Interviewer: The target is a ThiS family protein from Micrococcales: MSVRYFAAARAATGVEQEDVILDGQLSSGATREQFIELLVSLHPEVPAGEPPLSRVLPQCSFLVDGVALTDSTVAPGNRVDVLPPFAGG

The starting nanobody, numbered sequentially, is: QGQLVESGGGLVQPGGSLRLSCADAGDSISGYIMAWYRQAPGKERELVARILSFGFALYADFVKGRFTISRDNAKSTLYLQMNSLKPEDTAMYYCARSEPYDPNDPYWGQGTRVTVSA

Predicted structure:
Amino acid sequence: MSVRYFAAARAATGVEQEDVILDGQLSSGATREQFIELLVSLHPEVPAGEPPLSRVLPQCSFLVDGVALTDSTVAPGNRVDVLPPFAGG
Amino acid sequence: QGQLVESGGGLVQPGGSLRLSCADAGDSISGYIMAWYRQAPGKERELVARILSFGFALYADFVKGRFTISRDNAKSTLYLQMNSLKPEDTAMYYCARSEPYDPNDPYWGQGTRVTVSA
Repeated sequence: MSVRYFAAARAATGVEQEDVILDGQLSSGATREQFIELLVSLHPEVPAGEPPLSRVLPQCSFLVDGVALTDSTVAPGNRVDVLPPFAGG
Repeated sequence: QGQLVESGGGLVQPGGSLRLSCADAGDSISGYIMAWYRQAPGKERELVARILSFGFALYADFVKGRFTISRDNAKSTLYLQMNSLKPEDTAMYYCARSEPYDPNDPYWGQGTRVTVSA
């Protein structure tokens, strides 16, 4: 899947966009909590002067193919936008 | 209370296999990220494999399919199956437990020694 990070999430990851592979037991999809845990684990380093991704992501909205993620899952092939509460684009 | 105890290390020939275990005496590992790190003499400790709280595994590039991390939450035990061992795999292997949103601040085990030598 493709993941785009905005504002504080972009600062905390150090990247604008990345491809994330949902294979094995995630091939049927990841819940919001599973997805957050995965993204935090993929970005172990915290850029100097930025809050860690682990504090940013729980407060974010996730748009899965343009639709807000609530109680559904993120599947392989989805496009995800990660929008902090004060998203500036 | 919770204490991580590694076992299963030892001396093995190149191409051989070992299975490391890490038990959490007194606490469950359920709900935690678990990981194996290693440290060779004179080198920095490096991540070998991480298994997320729900069982999804991530591996360092140098593993190249030779190692498999797994967890048994009912037994509060983490495993690392190591196959096709190379001399470069010689190191102290450490079990680590982390909160799901804090993988870089682990609680460390004491380590188990693995030596791969002819």

How does it sit?

Designer: Its CDR2 covers target L26, E37 and L38, while CDR3 reaches target I36, V40 and P44. All structures and outcomes here are computed, not measured.

Interviewer: Binder L52 touches target E37 and L38; F54, target Q25, L26, Q34 and E37; L58, target L38 and L42; Y101, target I36, E37 and S54. Do L52->Y, F54->Y, L58->I and Y101->F affect binding?

Designer: They greatly weaken predicted binding. No reliable pose emerges to explain why, and the start remains the parent.

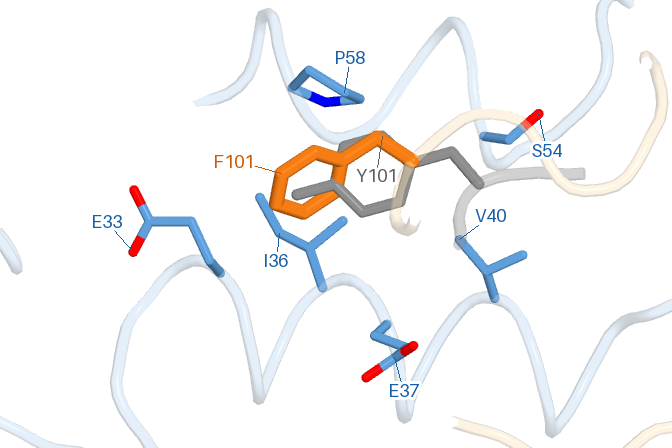
Y101->F near target I36 and E37, with the old side chain gray, the new orange and the target blue. In every panel, a dashed line is a polar contact in that particular model; the description keeps to bonds found in a majority of the models.

Interviewer: Binder F56 rests on target Q25, L26 and L38. How do F56->H and Y101->N affect recognition?

Designer: Predicted recognition is essentially unchanged. H56 meets target D23 and L26, and N101 keeps the backbone bond to target S54, so neither original ring seems essential here.

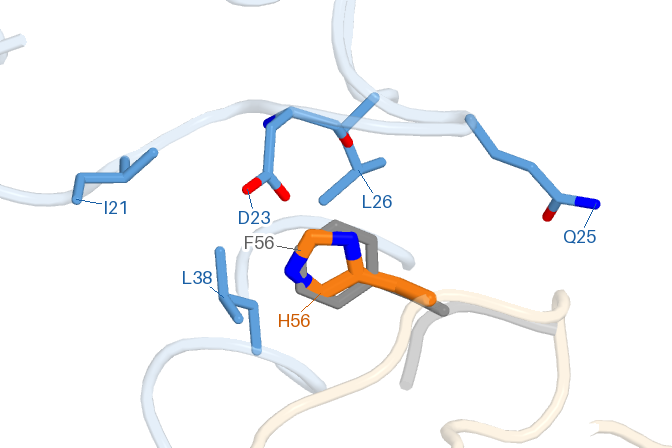
F56->H near target D23 and L26.

Interviewer: Binder P103 touches target V40. Do L52->N, F56->I, Y101->F and P103->V help or hurt?

Designer: They hurt badly in the prediction. With no dependable pose, no single swap can be blamed.

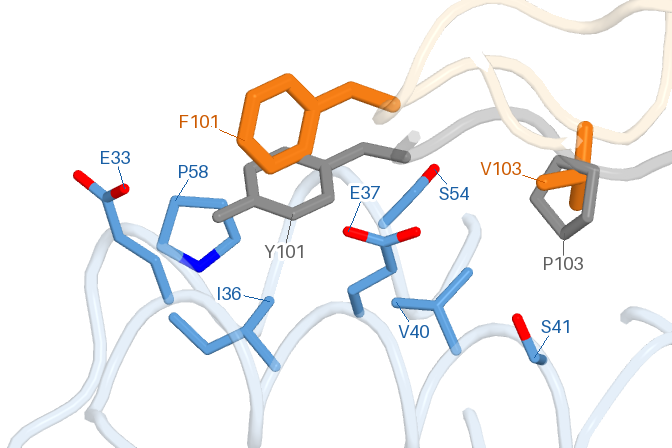
Y101->F and P103->V, overlaid on the parent's pose, near target I36 and V40.

Interviewer: Binder S53 hydrogen-bonds to target E37, and N104 to target P44's backbone. Do S53->T and N104->T qualify as an improvement?

Designer: No, predicted binding is flat. T53 adds packing on target E37, but Y101 loses its own and T104 drops the hydrogen bond, perhaps cancelling out.

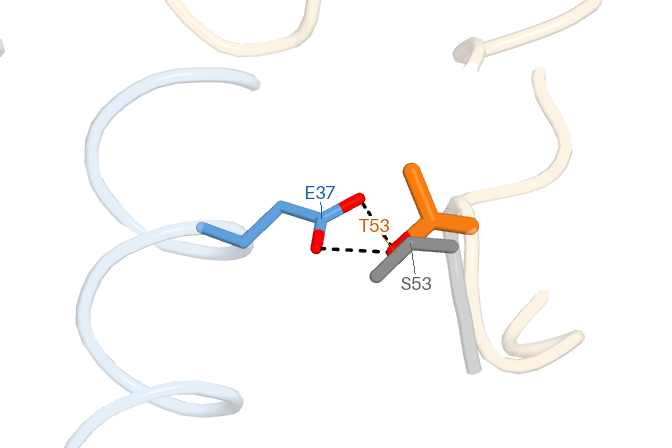
S53->T beside target E37.

Interviewer: Binder I33 and Y101 both lean on target E37. Do I33->N and Y101->T do anything?

Designer: Yes, they strengthen predicted binding, making this the parent. N33 hydrogen-bonds to target E37 and S41, while T101 only grazes target S54 and binder R50 releases target S41. An amide plausibly suits those polar neighbours better than isoleucine.

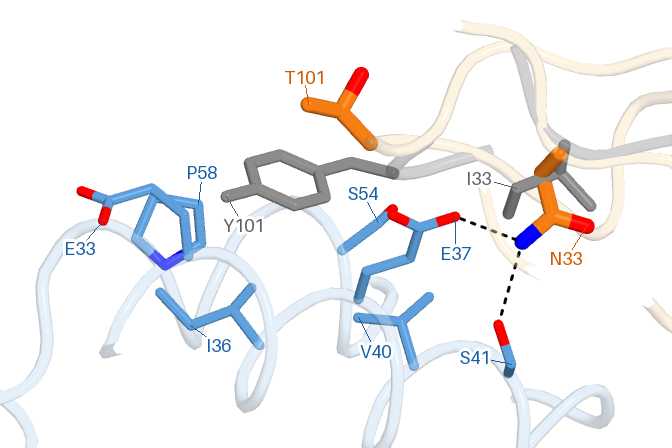
I33->N and Y101->T near target E37, S41 and S54.

Interviewer: Binder S53 still bonds to target E37, and D102 brushes target S54. What happens to recognition with S53->T and D102->E?

Designer: Predicted recognition improves, and both carry forward. T53 adds packing on target E37, F56 reaches target L22, and the A57 and T101 backbones bond to target Q25 and S54, though N33 and F54 lose hydrogen bonding. Threonine's methyl may help, but neither swap is isolated.

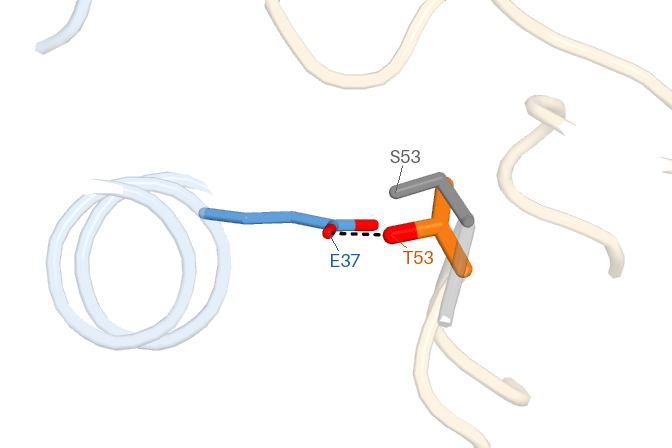
S53->T against target E37.

Interviewer: Binder T101 bonds to target S54 and N104 to target P44; D105 and P106 lack lasting contacts. Do T101->Y, N104->L, D105->N and P106->V hurt or help?

Designer: They help predicted binding, giving a new parent. Y101 bonds to target E33's backbone and lies against target I36, E37 and P58. L104 covers target P44 and E45, and N33 regains target E37. Broader packing may explain it; N105 and V106 still make no stable contact.

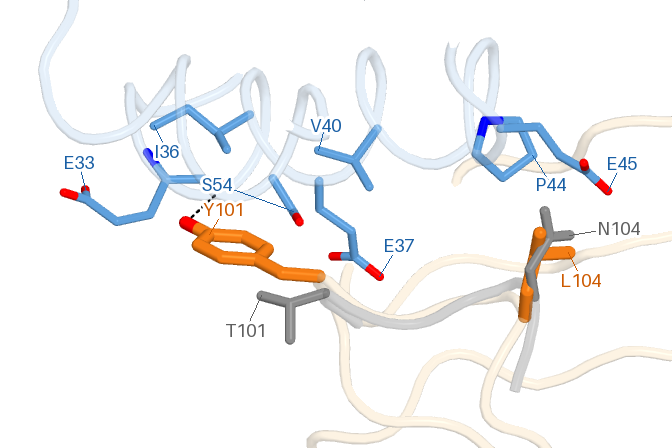
T101->Y and N104->L near target E33, I36 and P44.

Interviewer: Binder F56, A57 and L58 span target L22, Q25, L26, L38, S41 and L42. I can only fund improvements. Do F56->M, A57->L, L58->Q and L104->Y qualify?

Designer: No, predicted binding falls steeply, leaving the pose uncertain. Disrupted nonpolar packing is one possibility.

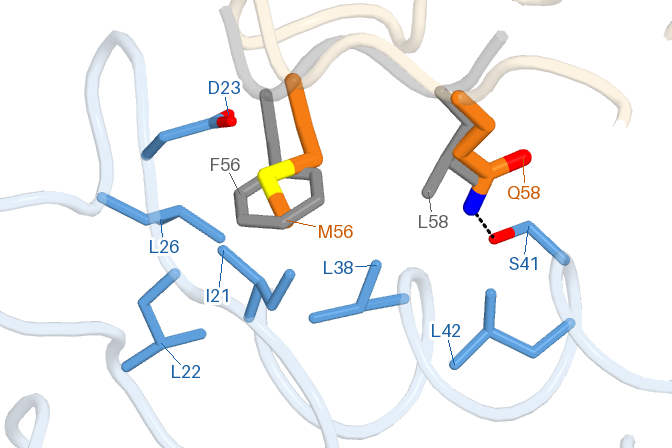
F56->M and L58->Q near target L26, L38 and L42.

Interviewer: Binder N33, F54, P100 and Y101 all touch target E37. Do N33->R, F54->Y, P100->A and Y101->F change anything?

Designer: Yes, modelled binding is much weaker. Y54 gains hydrogen bonds, but R33 loses the bond to target E37, and F101, lacking the hydroxyl, loses target E33. Those losses may dominate.

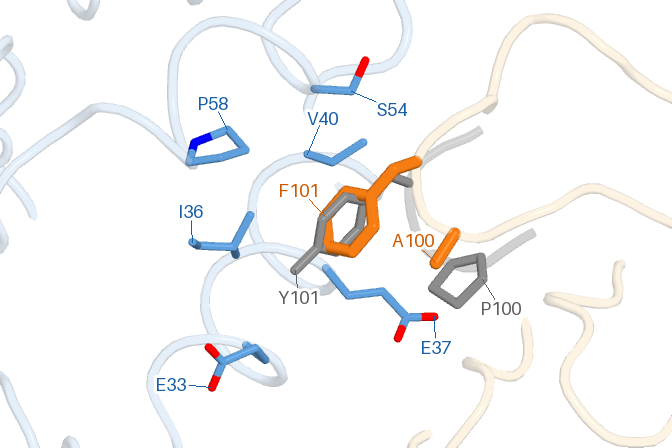
Y101->F and P100->A near target E33 and E37.

Interviewer: Binder L52 lies against target E37 and L38, and T53 bonds to that glutamate. How does recognition fare with L52->G and T53->M?

Designer: It is predicted to suffer severely, with no trustworthy pose. Losing leucine's bulk and threonine's hydroxyl probably loosens the hold on target E37.

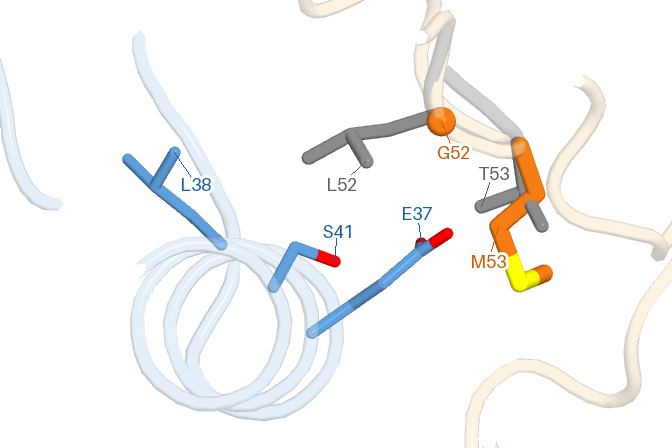
L52->G and T53->M, overlaid on the parent's pose, near target E37 and L38.

Interviewer: Binder T53 and P100 both press on target E37. Say whether T53->H and P100->K help or hurt.

Designer: They hurt predicted binding greatly. K100 forms salt bridges with target E33 and E37, yet N33 loses its hydrogen bonds and L52 leaves target E37. Larger side chains may unsettle their neighbours despite complementary charge.

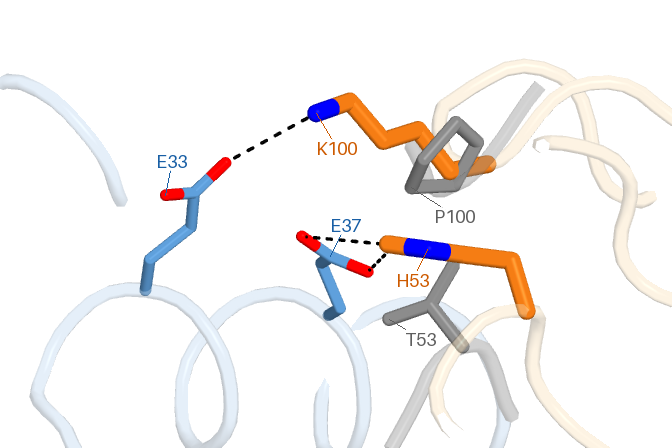
P100->K and T53->H near target E33 and E37.

Interviewer: Binder N33 bonds to target E37 and S41; E102 has no persistent partner. Do N33->T and E102->D earn a place?

Designer: No, predicted binding drops sharply. T33 merely grazes target E37, and binder A57 and Y101 lose hydrogen bonds. Threonine may lack the amide's reach.

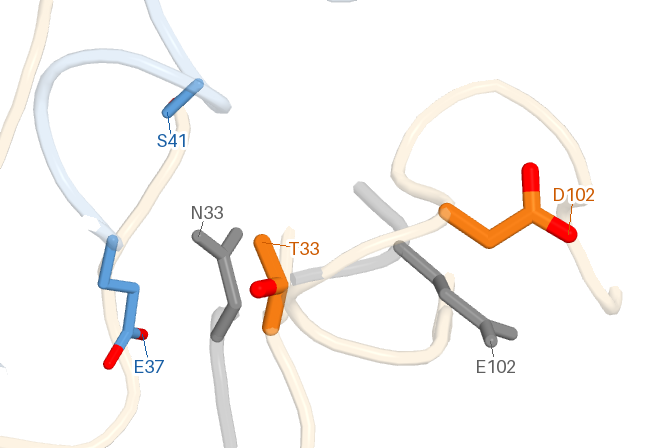
N33->T and E102->D, with target E37 and S41.

Interviewer: Binder G55 skims target Q25, beside F56 on the target's leucines. Do G55->L, F56->T, P100->K and Y101->H matter?

Designer: Yes, expected binding is far weaker. L55 meets target Q25 and K100 pairs with target E33, but T56 scarcely reaches the leucines and H101 holds only a backbone bond to target S54. Lost aromatic packing may contribute.

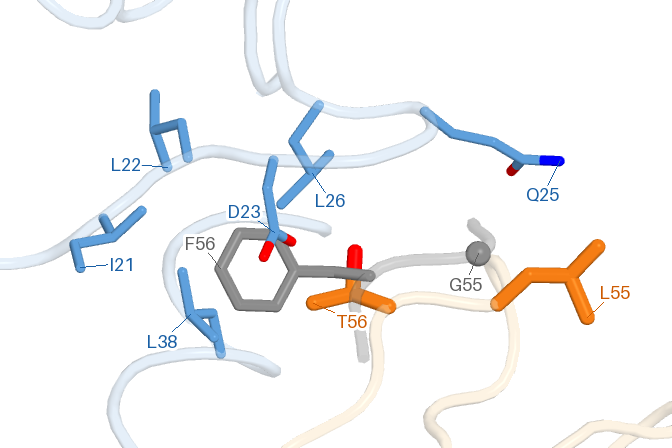
F56->T and G55->L near target Q25, L26 and L38.

Interviewer: Returning to binder N33, bonded to target E37 and S41, how do N33->V and E102->D affect recognition?

Designer: Predicted recognition suffers. Valine's side chain cannot hydrogen-bond and only brushes target E37. That again suggests the amide matters, though both trials share E102->D.

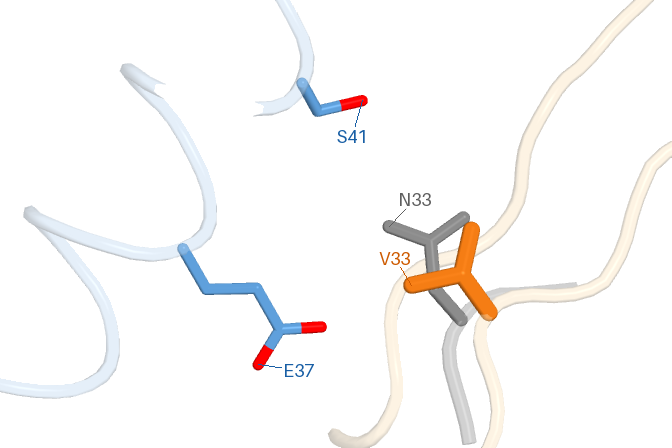
N33->V near target E37 and S41.

Interviewer: Binder F54 covers target L26, Q34 and E37; L104, target P44 and E45. Do F54->N and L104->I hurt or help?

Designer: They hurt modelled binding severely, and no convincing pose remains. Removing the ring could leave a gap, but that is inference.

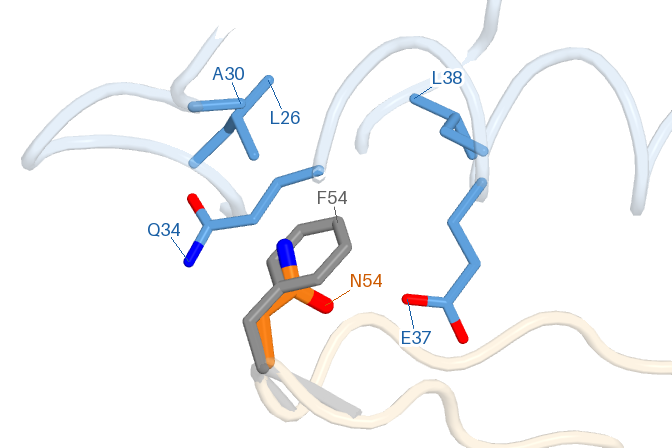
F54->N, overlaid on the parent's pose, near target L26 and Q34.

Interviewer: Binder A57 bonds to target Q25, and Y101 to target E33. Are F54->H, A57->Y, Y101->N and L104->E worth funding?

Designer: No, predicted binding plunges and the placement is unresolved. Lost packing, or repulsion between binder E104 and target E45, might contribute.

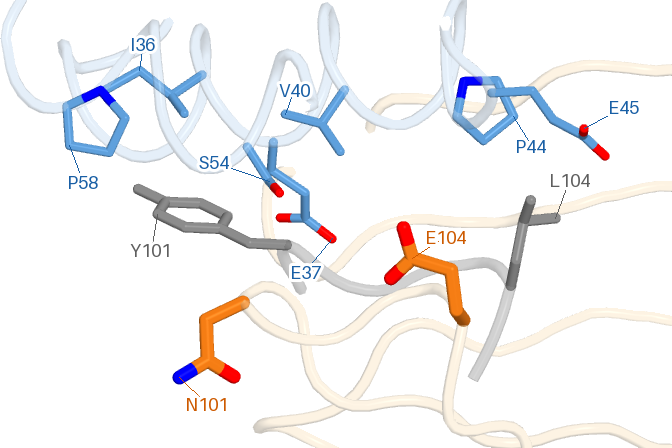
Y101->N and L104->E, overlaid on the parent's pose, near target I36, P44 and E45.

Interviewer: With binder T53 on target E37 and F56 on the target's leucines, do T53->Q and F56->W alter binding?

Designer: Yes, they greatly weaken it in the prediction. W56 spreads onto target A30 and Q34, but Q53 loses the backbone bond to target E37 and N33's hydrogen bonds vanish. Extra bulk may shift the loops.

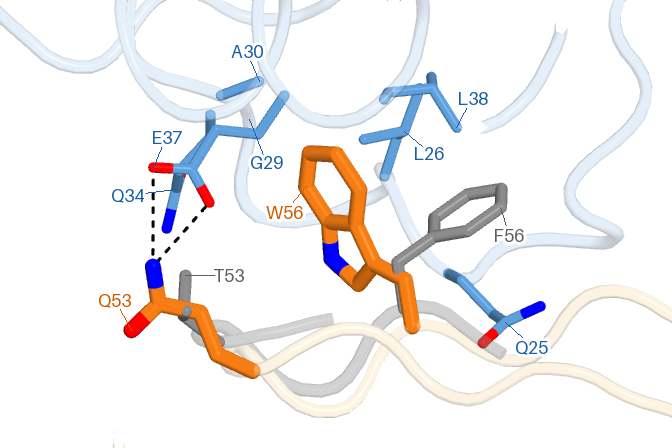
F56->W and T53->Q near target L26, Q34 and E37.

Interviewer: Which design is best overall?

Designer: The parent from the seventh trial: QGQLVESGGGLVQPGGSLRLSCADAGDSISGYNMAWYRQAPGKERELVARILTFGFALYADFVKGRFTISRDNAKSTLYLQMNSLKPEDTAMYYCARSEPYEPLNVYWGQGTRVTVSA

It carries I33->N, S53->T, D102->E, N104->L, D105->N and P106->V, with Y101 restored. Its predicted binding is far better than the start's, with moderate confidence in the interface.

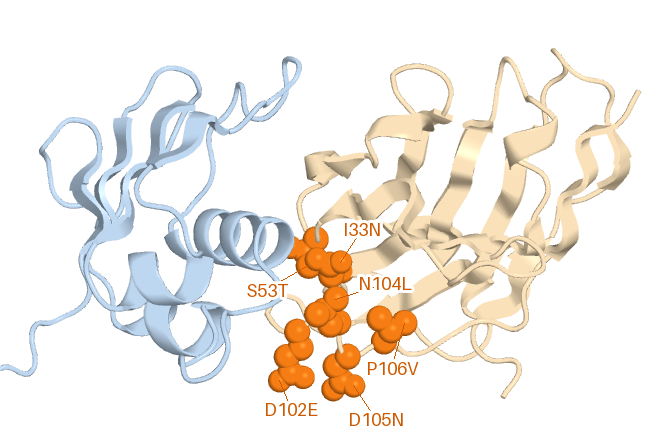
The final complex, target pale blue and binder pale orange, with changed side chains as orange spheres.

Interviewer: What does this target want from a binder?

Designer: The predictions favor compact hydrogen-bonding side chains, binder N33 and T53, around target E37, with binder L52 and P100 packed alongside. They favor nonpolar cover from binder F54, F56 and L58 over target L22, L26, L38 and L42. In CDR3, they favor Y101 reaching target E33 and I36, and L104 against target P44.

They disfavor bulky replacements at binder position 53, and every variant replacing L52, F54 or P100 fares far worse, even with new salt bridges. Because the swaps come in groups, each single-position preference remains an inference.